# A nanobody against protein-L-isoaspartate O-methyltransferase, mutant by mutant

The nanobody covers a surface of protein-L-isoaspartate O-methyltransferase from Methanocella arvoryzae that is built mostly from loops, with contributions from helices and strands. Prolines, valines and aromatic rings lie there among polar and charged groups.

Target sequence: MDRVPREEFVPEDVRPDAYYDTPLPIGHNQTISAPSMVAIMCQALDIREGNKVLEIGTGLGYHAAVMAVLAGASGVVYTVERIPELADMARSVLSRLGFDNVKVFLRDGTEGLPDFAPYDRISVAAAAPDVPQPLVDQLKDPGRLVIPVGRYFQQLMLVEKKGGQIITTDKGGVAFVPLLGKYGFKGY

Starting binder sequence: QLQLQESGPGLVKPSETLSLTCTVSGGSSSVRYGVWGWIRQPPGKGLEWIGHILAGESTNYNPSLENRVTISVDTSKNQFSLKLSSVTAADTAVYYCARLPQGGPGDLEGAVRGQGTLVTVSS

Co-folded model of the target and the binder:
Amino acid sequence: MDRVPREEFVPEDVRPDAYYDTPLPIGHNQTISAPSMVAIMCQALDIREGNKVLEIGTGLGYHAAVMAVLAGASGVVYTVERIPELADMARSVLSRLGFDNVKVFLRDGTEGLPDFAPYDRISVAAAAPDVPQPLVDQLKDPGRLVIPVGRYFQQLMLVEKKGGQIITTDKGGVAFVPLLGKYGFKGY
Amino acid sequence: QLQLQESGPGLVKPSETLSLTCTVSGGSSSVRYGVWGWIRQPPGKGLEWIGHILAGESTNYNPSLENRVTISVDTSKNQFSLKLSSVTAADTAVYYCARLPQGGPGDLEGAVRGQGTLVTVSS
Repeated sequence: MDRVPREEFVPEDVRPDAYYDTPLPIGHNQTISAPSMVAIMCQALDIREGNKVLEIGTGLGYHAAVMAVLAGASGVVYTVERIPELADMARSVLSRLGFDNVKVFLRDGTEGLPDFAPYDRISVAAAAPDVPQPLVDQLKDPGRLVIPVGRYFQQLMLVEKKGGQIITTDKGGVAFVPLLGKYGFKGY
Repeated sequence: QLQLQESGPGLVKPSETLSLTCTVSGGSSSVRYGVWGWIRQPPGKGLEWIGHILAGESTNYNPSLENRVTISVDTSKNQFSLKLSSVTAADTAVYYCARLPQGGPGDLEGAVRGQGTLVTVSS
């Protein structure tokens, strides 16, 4: 966490408060998760050096940058954002800060990113009604996926693929923005 | 220390709009950050989550109230508000504003709440 300057991943007027352990606004009805939530999700994923990681919901790229540090120079983070303005800003920040192993794609993230599948780890930074099947299909065996599930009452779910089996663990209640798309919530 | 204070009319006529404001003070307590919500307790019943706003960006409302609820923020006054339209006697309750915990509406007992204000819906 400390190797990633969080203040660079928030709007200018939020920078003085960037390190408060709380969700912060980034515009476009989106938020950056609290540092503690990012840590909980990364710990649940157990990212290892050399891992190929998929993130759904790039935002401004903070969480992707954290995962890139954990995956190391031999690893890669593919991150998907549906909002063009956020994707462009994330690319700019990540390039300026030298996170060359983070690749940003503009897509409906509920369909995953099959182009580079399968992935060792999948992290979803918005709440879905259920675990999107495309993400499970794109997860390696063995592999881990972390995702908030629910509309009103959301639970952070750890999904593990191991030996041909799917094991799901409830990691506790959370409050995330909705994941919009074909396998997410139907909204604007 | 984080402090929340509810304000608004204690008596509302049926079919009108219940309107409450929460003033937030103390610490690093900007309503722009975190999860801010409204909870109510009808007489003789448990706590009921009304809705919340996440970092001023995203609202989530109890589905039983969804069509009648609006939650908004006023960052200049460090306040957030509740409007509940078309009230009936069933909406009589003690209303609390709150900072919701990381677990969201699933952990209402973990919320940091104001002292509460009784709102009675009566002719």

Every structure and binding outcome here is a computer prediction, and none has been measured. Residues are numbered sequentially along each chain, not by an antibody scheme. The starting design, which has no reliable placement on the target, is the first running best.

## 1. Y33A/G106E

This mutant trims the binder's Y33, in CDR1, to alanine and gives G106, in CDR3, an acidic side chain. Neither original residue has contacts that can be assigned. The mutant's predicted affinity comes out ahead, making it the running best.

The binder now settles into place, with A33 grazing target D17, T22, P23 and L24, and E106 resting against target F153 and G173. Removing the ring may relieve crowding, but either substitution could be responsible.

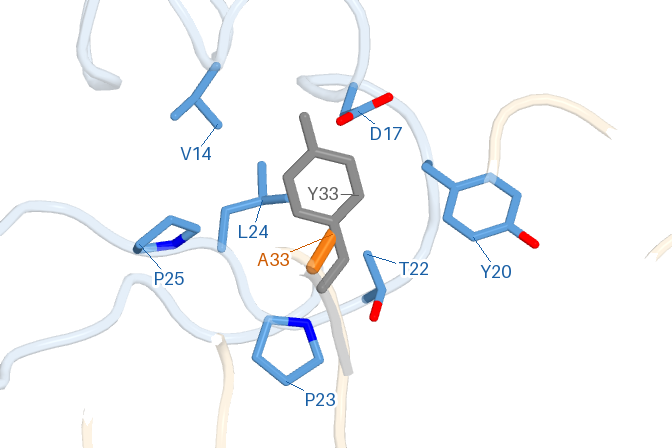
Y33A near target D17, T22, P23 and L24, with the old side chain gray, the new one orange and target residues blue. Here and below, any dashes link polar atoms that lie close in one sampled model; the text counts only contacts that most of the models share.

## 2. P105V

Valine replaces the CDR3 proline that lies against target F153. In this mutant, the binder's modelled hold is about unchanged, so the proline stays.

V105 contacts target G173 and V174 and forms a backbone hydrogen bond with G173. Elsewhere, binder V35 gains target A175 while binder W49 and N60 lose target Y152, among other shifts that may cancel out.

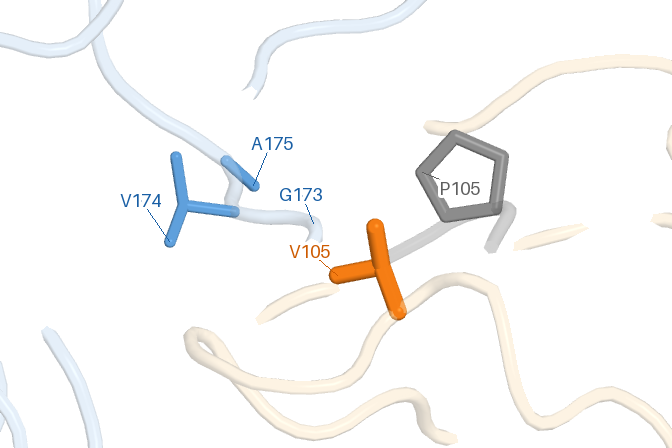
P105V beside target G173, V174 and A175, with the old binder laid onto the new pose.

## 3. A55Y

A55, in CDR2, sets its methyl group against target L24 and P25. Adding A55Y should make binding much weaker, and it is dropped.

The mutant has no dependable pose. A space that suits alanine probably cannot take a tyrosine ring.

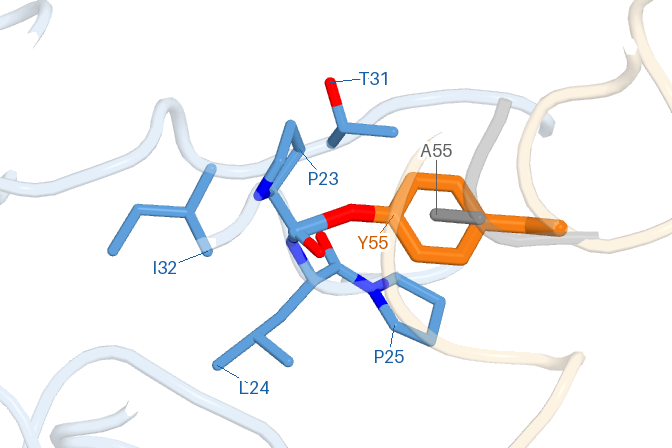
A55Y with target P23, L24, P25 and T31.

## 4. R32L/L54E

R32, in CDR1, forms a salt bridge with target D13 and leans on P25, while L54, in CDR2, sits among target P23, T31 and F176. With R32L/L54E applied, predicted binding is greatly reduced, and neither substitution is kept.

The binder's placement becomes uncertain. Leucine cannot pair with aspartate, and glutamate brings charge into a largely nonpolar patch, so either could account for the loss.

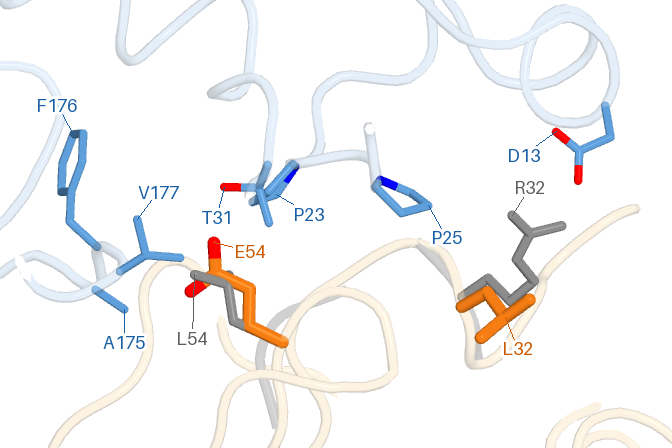
R32L/L54E laid onto the earlier design's pose, near target D13, P23, P25, T31 and F176.

## 5. R99P

R99, in CDR3, has no persistent contact with the target. Proline here is predicted to weaken binding, so the arginine remains.

No reliable pose emerges, and direct contacts do not explain why. The arginine may help shape CDR3 from within the binder.

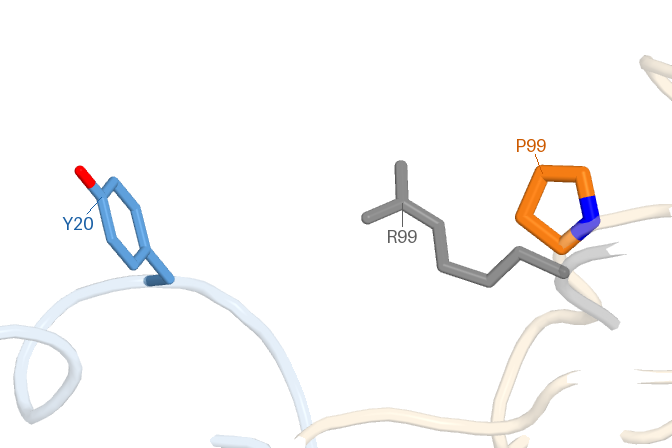
R99P with target Y20.

## 6. S30H

S30, in CDR1, only brushes target D17. The S30H form is expected to grip about as tightly as the running best, which stands.

Histidine brushes the same aspartate, suggesting a peripheral position where added size achieves little.

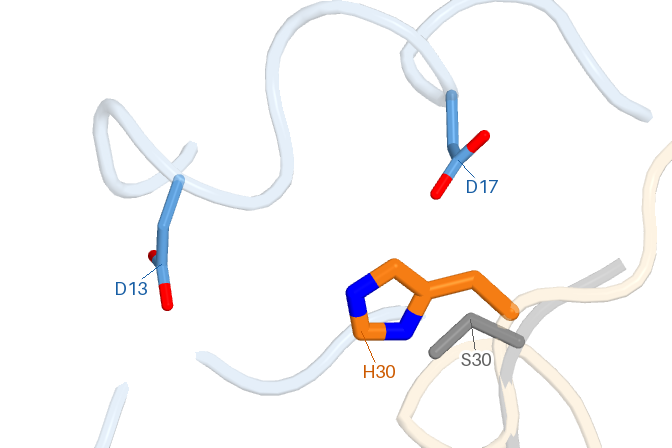
S30H near target D13 and D17.

## 7. R99Y/P105R

Both substitutions fall in CDR3, where R99 has no lasting target partner and P105 touches target F153. The mutant's computed affinity comes out behind, and it is set aside.

Its position on the target is unresolved. Losing R99 may unsettle the loop, consistent with R99P, but the new charge at position 105 could also contribute.

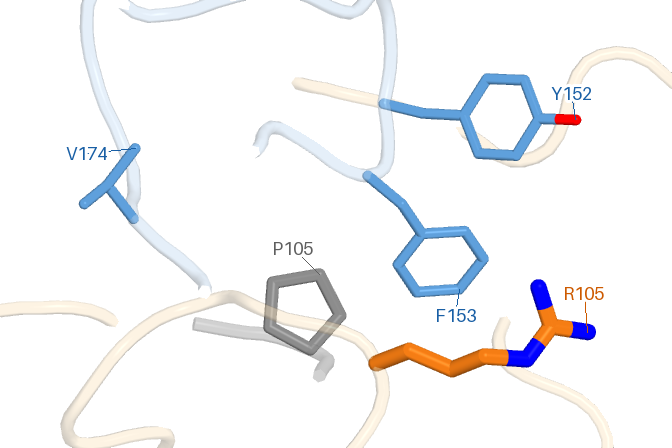
P105R with target Y152, F153 and V174.

## 8. S28G

This substitution removes the side chain of a CDR1 serine that makes no consistent target contact. The binder's predicted hold is essentially unchanged, and serine is retained.

G28 lightly touches target Y20. The serine hydroxyl appears dispensable in this design.

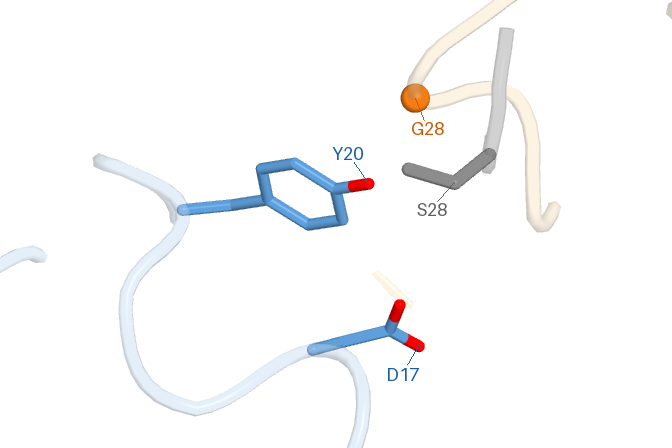
S28G near target D17 and Y20.

## 9. G34H

G34, in CDR1, hydrogen-bonds through its backbone to target T22 and to the backbone of target P23. Adding G34H should make little difference to binding, so the running best stays.

H34 keeps both bonds and adds packing and another hydrogen bond with target T22. Binder E57 also reaches target Q30, and binder E66 reaches target Y152. These additions bring no clear benefit, perhaps because the backbone already does the useful work here.

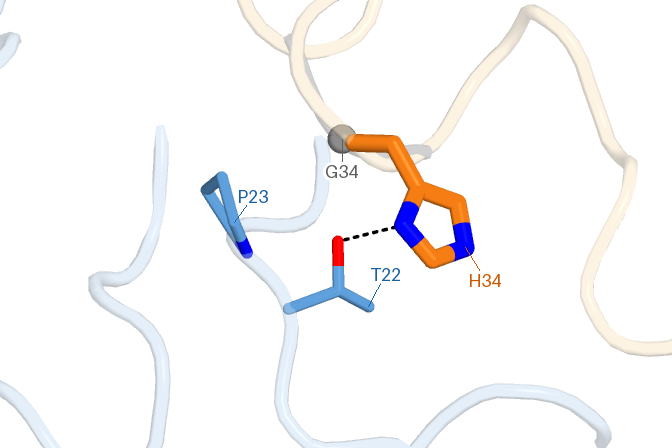
G34H with target T22 and P23.

## 10. A33W

Tryptophan replaces the CDR1 alanine that skims target D17, T22, P23 and L24. With A33W applied, modelled binding falls sharply, and alanine is kept.

As with the starting tyrosine, the binder cannot be placed reliably. A large ring here probably keeps the neighbouring backbone from approaching target T22 and P23.

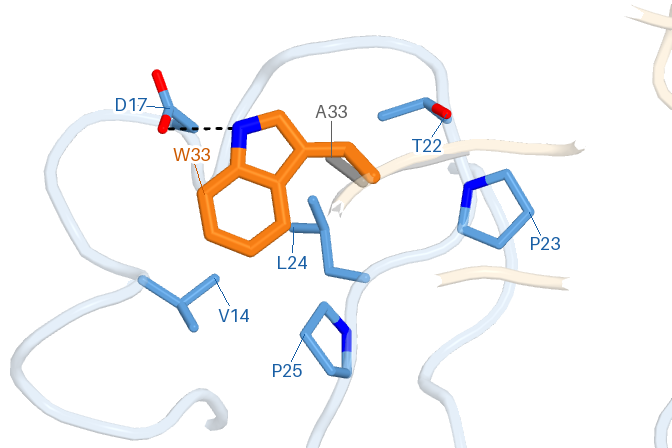
A33W among target D17, T22, P23 and L24.

## 11. E106Y

E106, in CDR3, rests on target F153 and G173. Tyrosine at this position is predicted to strengthen binding greatly, and the mutant becomes the running best.

Y106 keeps both contacts and hydrogen-bonds to the backbone of target Q154 and V174. Its ring likely suits the phenylalanine better than a carboxylate does, while its hydroxyl can both donate and accept hydrogen bonds. Binder V35 and H52 gain target A175, and binder S58 gains target V177. Meanwhile, binder W49 and N60 stop packing against target Y152, and binder P105 leaves target F153.

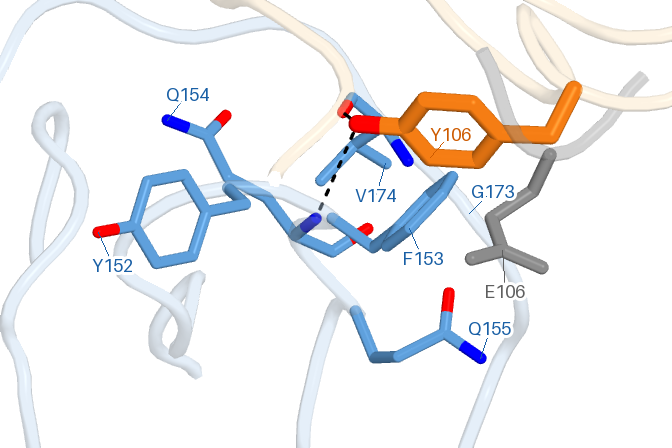
E106Y with target F153, Q154, G173 and V174.

## 12. Y106G

Glycine replaces the tyrosine that lies on target F153 and G173 and bonds to Q154 and V174. The Y106G form is predicted to grip far less tightly, so tyrosine stays.

G106 scarcely reaches target F153, and binder V35 and H52 lose target A175. New contacts, including a salt bridge from binder E66 to target R151, apparently cannot replace the ring and its hydrogen bonds.

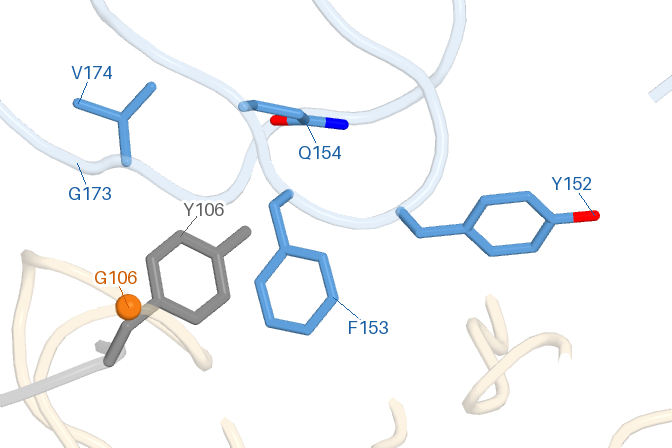
Y106G near target F153, Q154, G173 and V174.

## 13. G103Y

G103, in CDR3, makes only glancing contact with target M37, G173 and V174. The predicted affinity of G103Y comes out ahead, and this mutant is the new running best.

Y103 nestles against target M37, I40, K171 and V174 and hydrogen-bonds to the K171 backbone. It seems to cover a largely nonpolar surface that glycine leaves open.

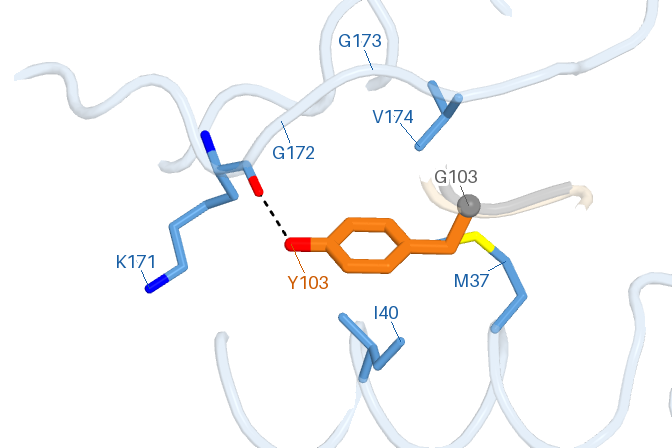
G103Y with target M37, I40, K171 and V174.

## 14. Q102N/P105S

Q102, in CDR3, fits against target P23, S33, M37 and A175, hydrogen-bonding to S33 and the backbone of A34 and A175. Binder P105 now lies on target G173 and V174. In the double mutant, the computed hold is much weaker, and both substitutions are discarded.

N102 keeps the bonds to the target backbone but loses target S33 and the packing against A175. S105 retains target V174 and trades packing on G173 for a backbone hydrogen bond. The shorter amide, the missing proline ring or both may be to blame.

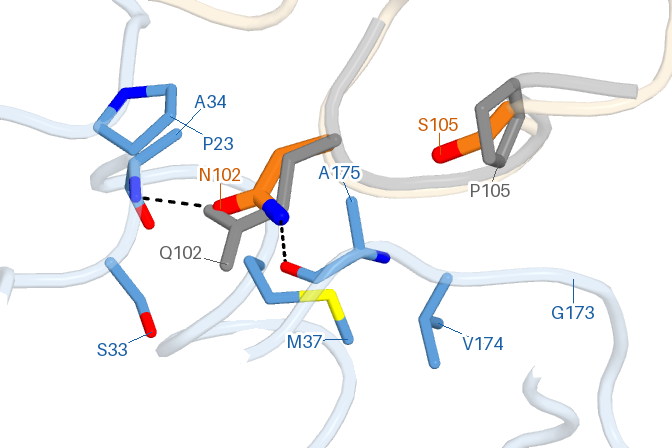
Q102N/P105S with target S33, A34, M37, G173, V174 and A175.

## 15. Y106G

This substitution now comes with Y103 present, while binder Y106 still engages target F153, Q154, G173 and V174. Adding Y106G should make binding weaker, and the running best stands.

G106 has no stable target contact, and binder V35 loses target A175. The penalty is smaller than before, possibly because Y103 provides another anchor for CDR3.

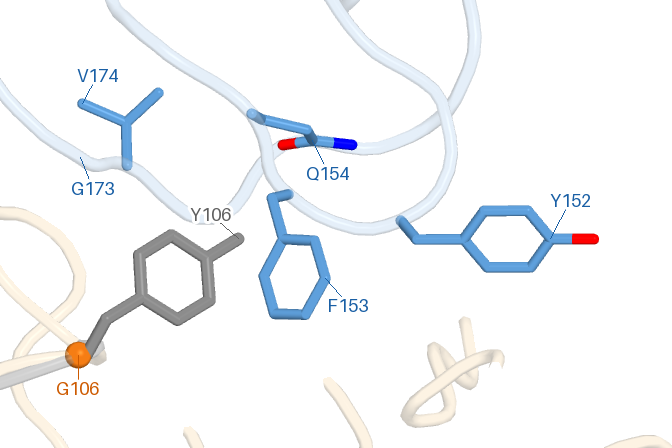
Y106G beside target Y152, F153, Q154, G173 and V174.

## 16. P105E

Glutamate replaces the CDR3 proline resting on target G173 and V174. With P105E applied, predicted binding is reduced, so proline is retained.

E105 forms a backbone hydrogen bond with target G173 but loses the packing, and binder Y106 loses its bond to target V174. Since valine was tolerated in an earlier design, this position may prefer a compact nonpolar residue.

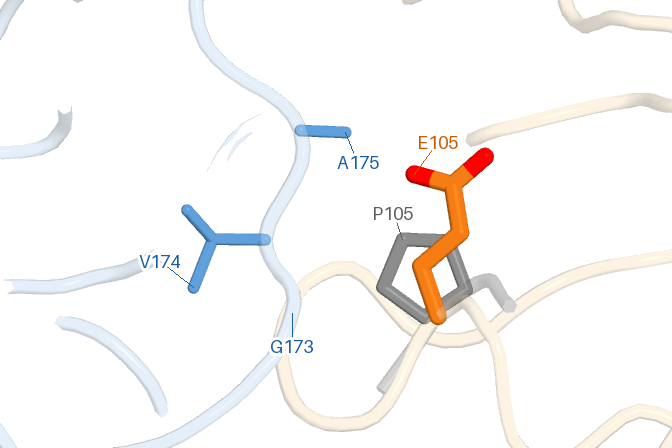
P105E near target G173, V174 and A175.

## The overall best design

The best design carries Y33A/G103Y/G106Y relative to the start. It has a confidently modelled interface and is predicted to bind far better than the starting binder.

Final sequence: QLQLQESGPGLVKPSETLSLTCTVSGGSSSVRAGVWGWIRQPPGKGLEWIGHILAGESTNYNPSLENRVTISVDTSKNQFSLKLSSVTAADTAVYYCARLPQYGPYDLEGAVRGQGTLVTVSS

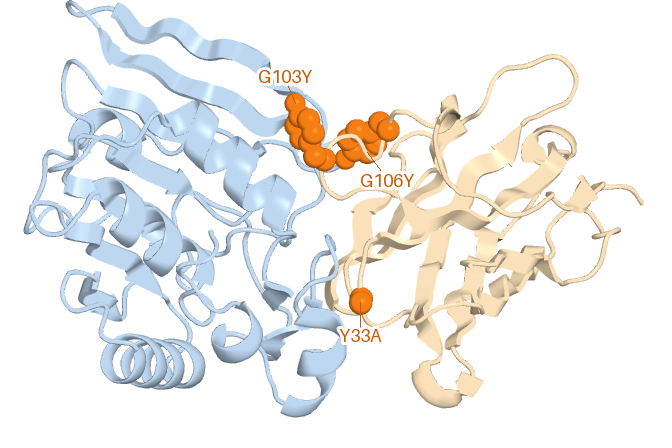
The whole final complex, with the target pale blue, the binder pale orange and side chains that differ from the start as orange spheres.

## What this target wants from a binder

The predictions favor a CDR3 that combines aromatic packing with hydrogen bonds to the target backbone. The clearest evidence is for tyrosine at binder position 106, against target F153, and at 103, against target M37 and I40. Proline or valine suits binder position 105. Binder Q102 looks worth keeping for its hydrogen bonds, although it was never changed alone, and so does R99, despite having no steady target contact.

Along target T22 to P25, the predictions favor small side chains, with alanine at binder positions 33 and 55. A positive residue at 32 facing target D13 and a hydrophobic one at 54 facing target F176 also look useful, though they were only tested together. The substitutions tried at binder positions 28, 30 and 34 make little difference.

The changes to avoid in the binder are large rings at 33 or 55, proline at 99, glutamate at 105 and loss of the tyrosine at 106.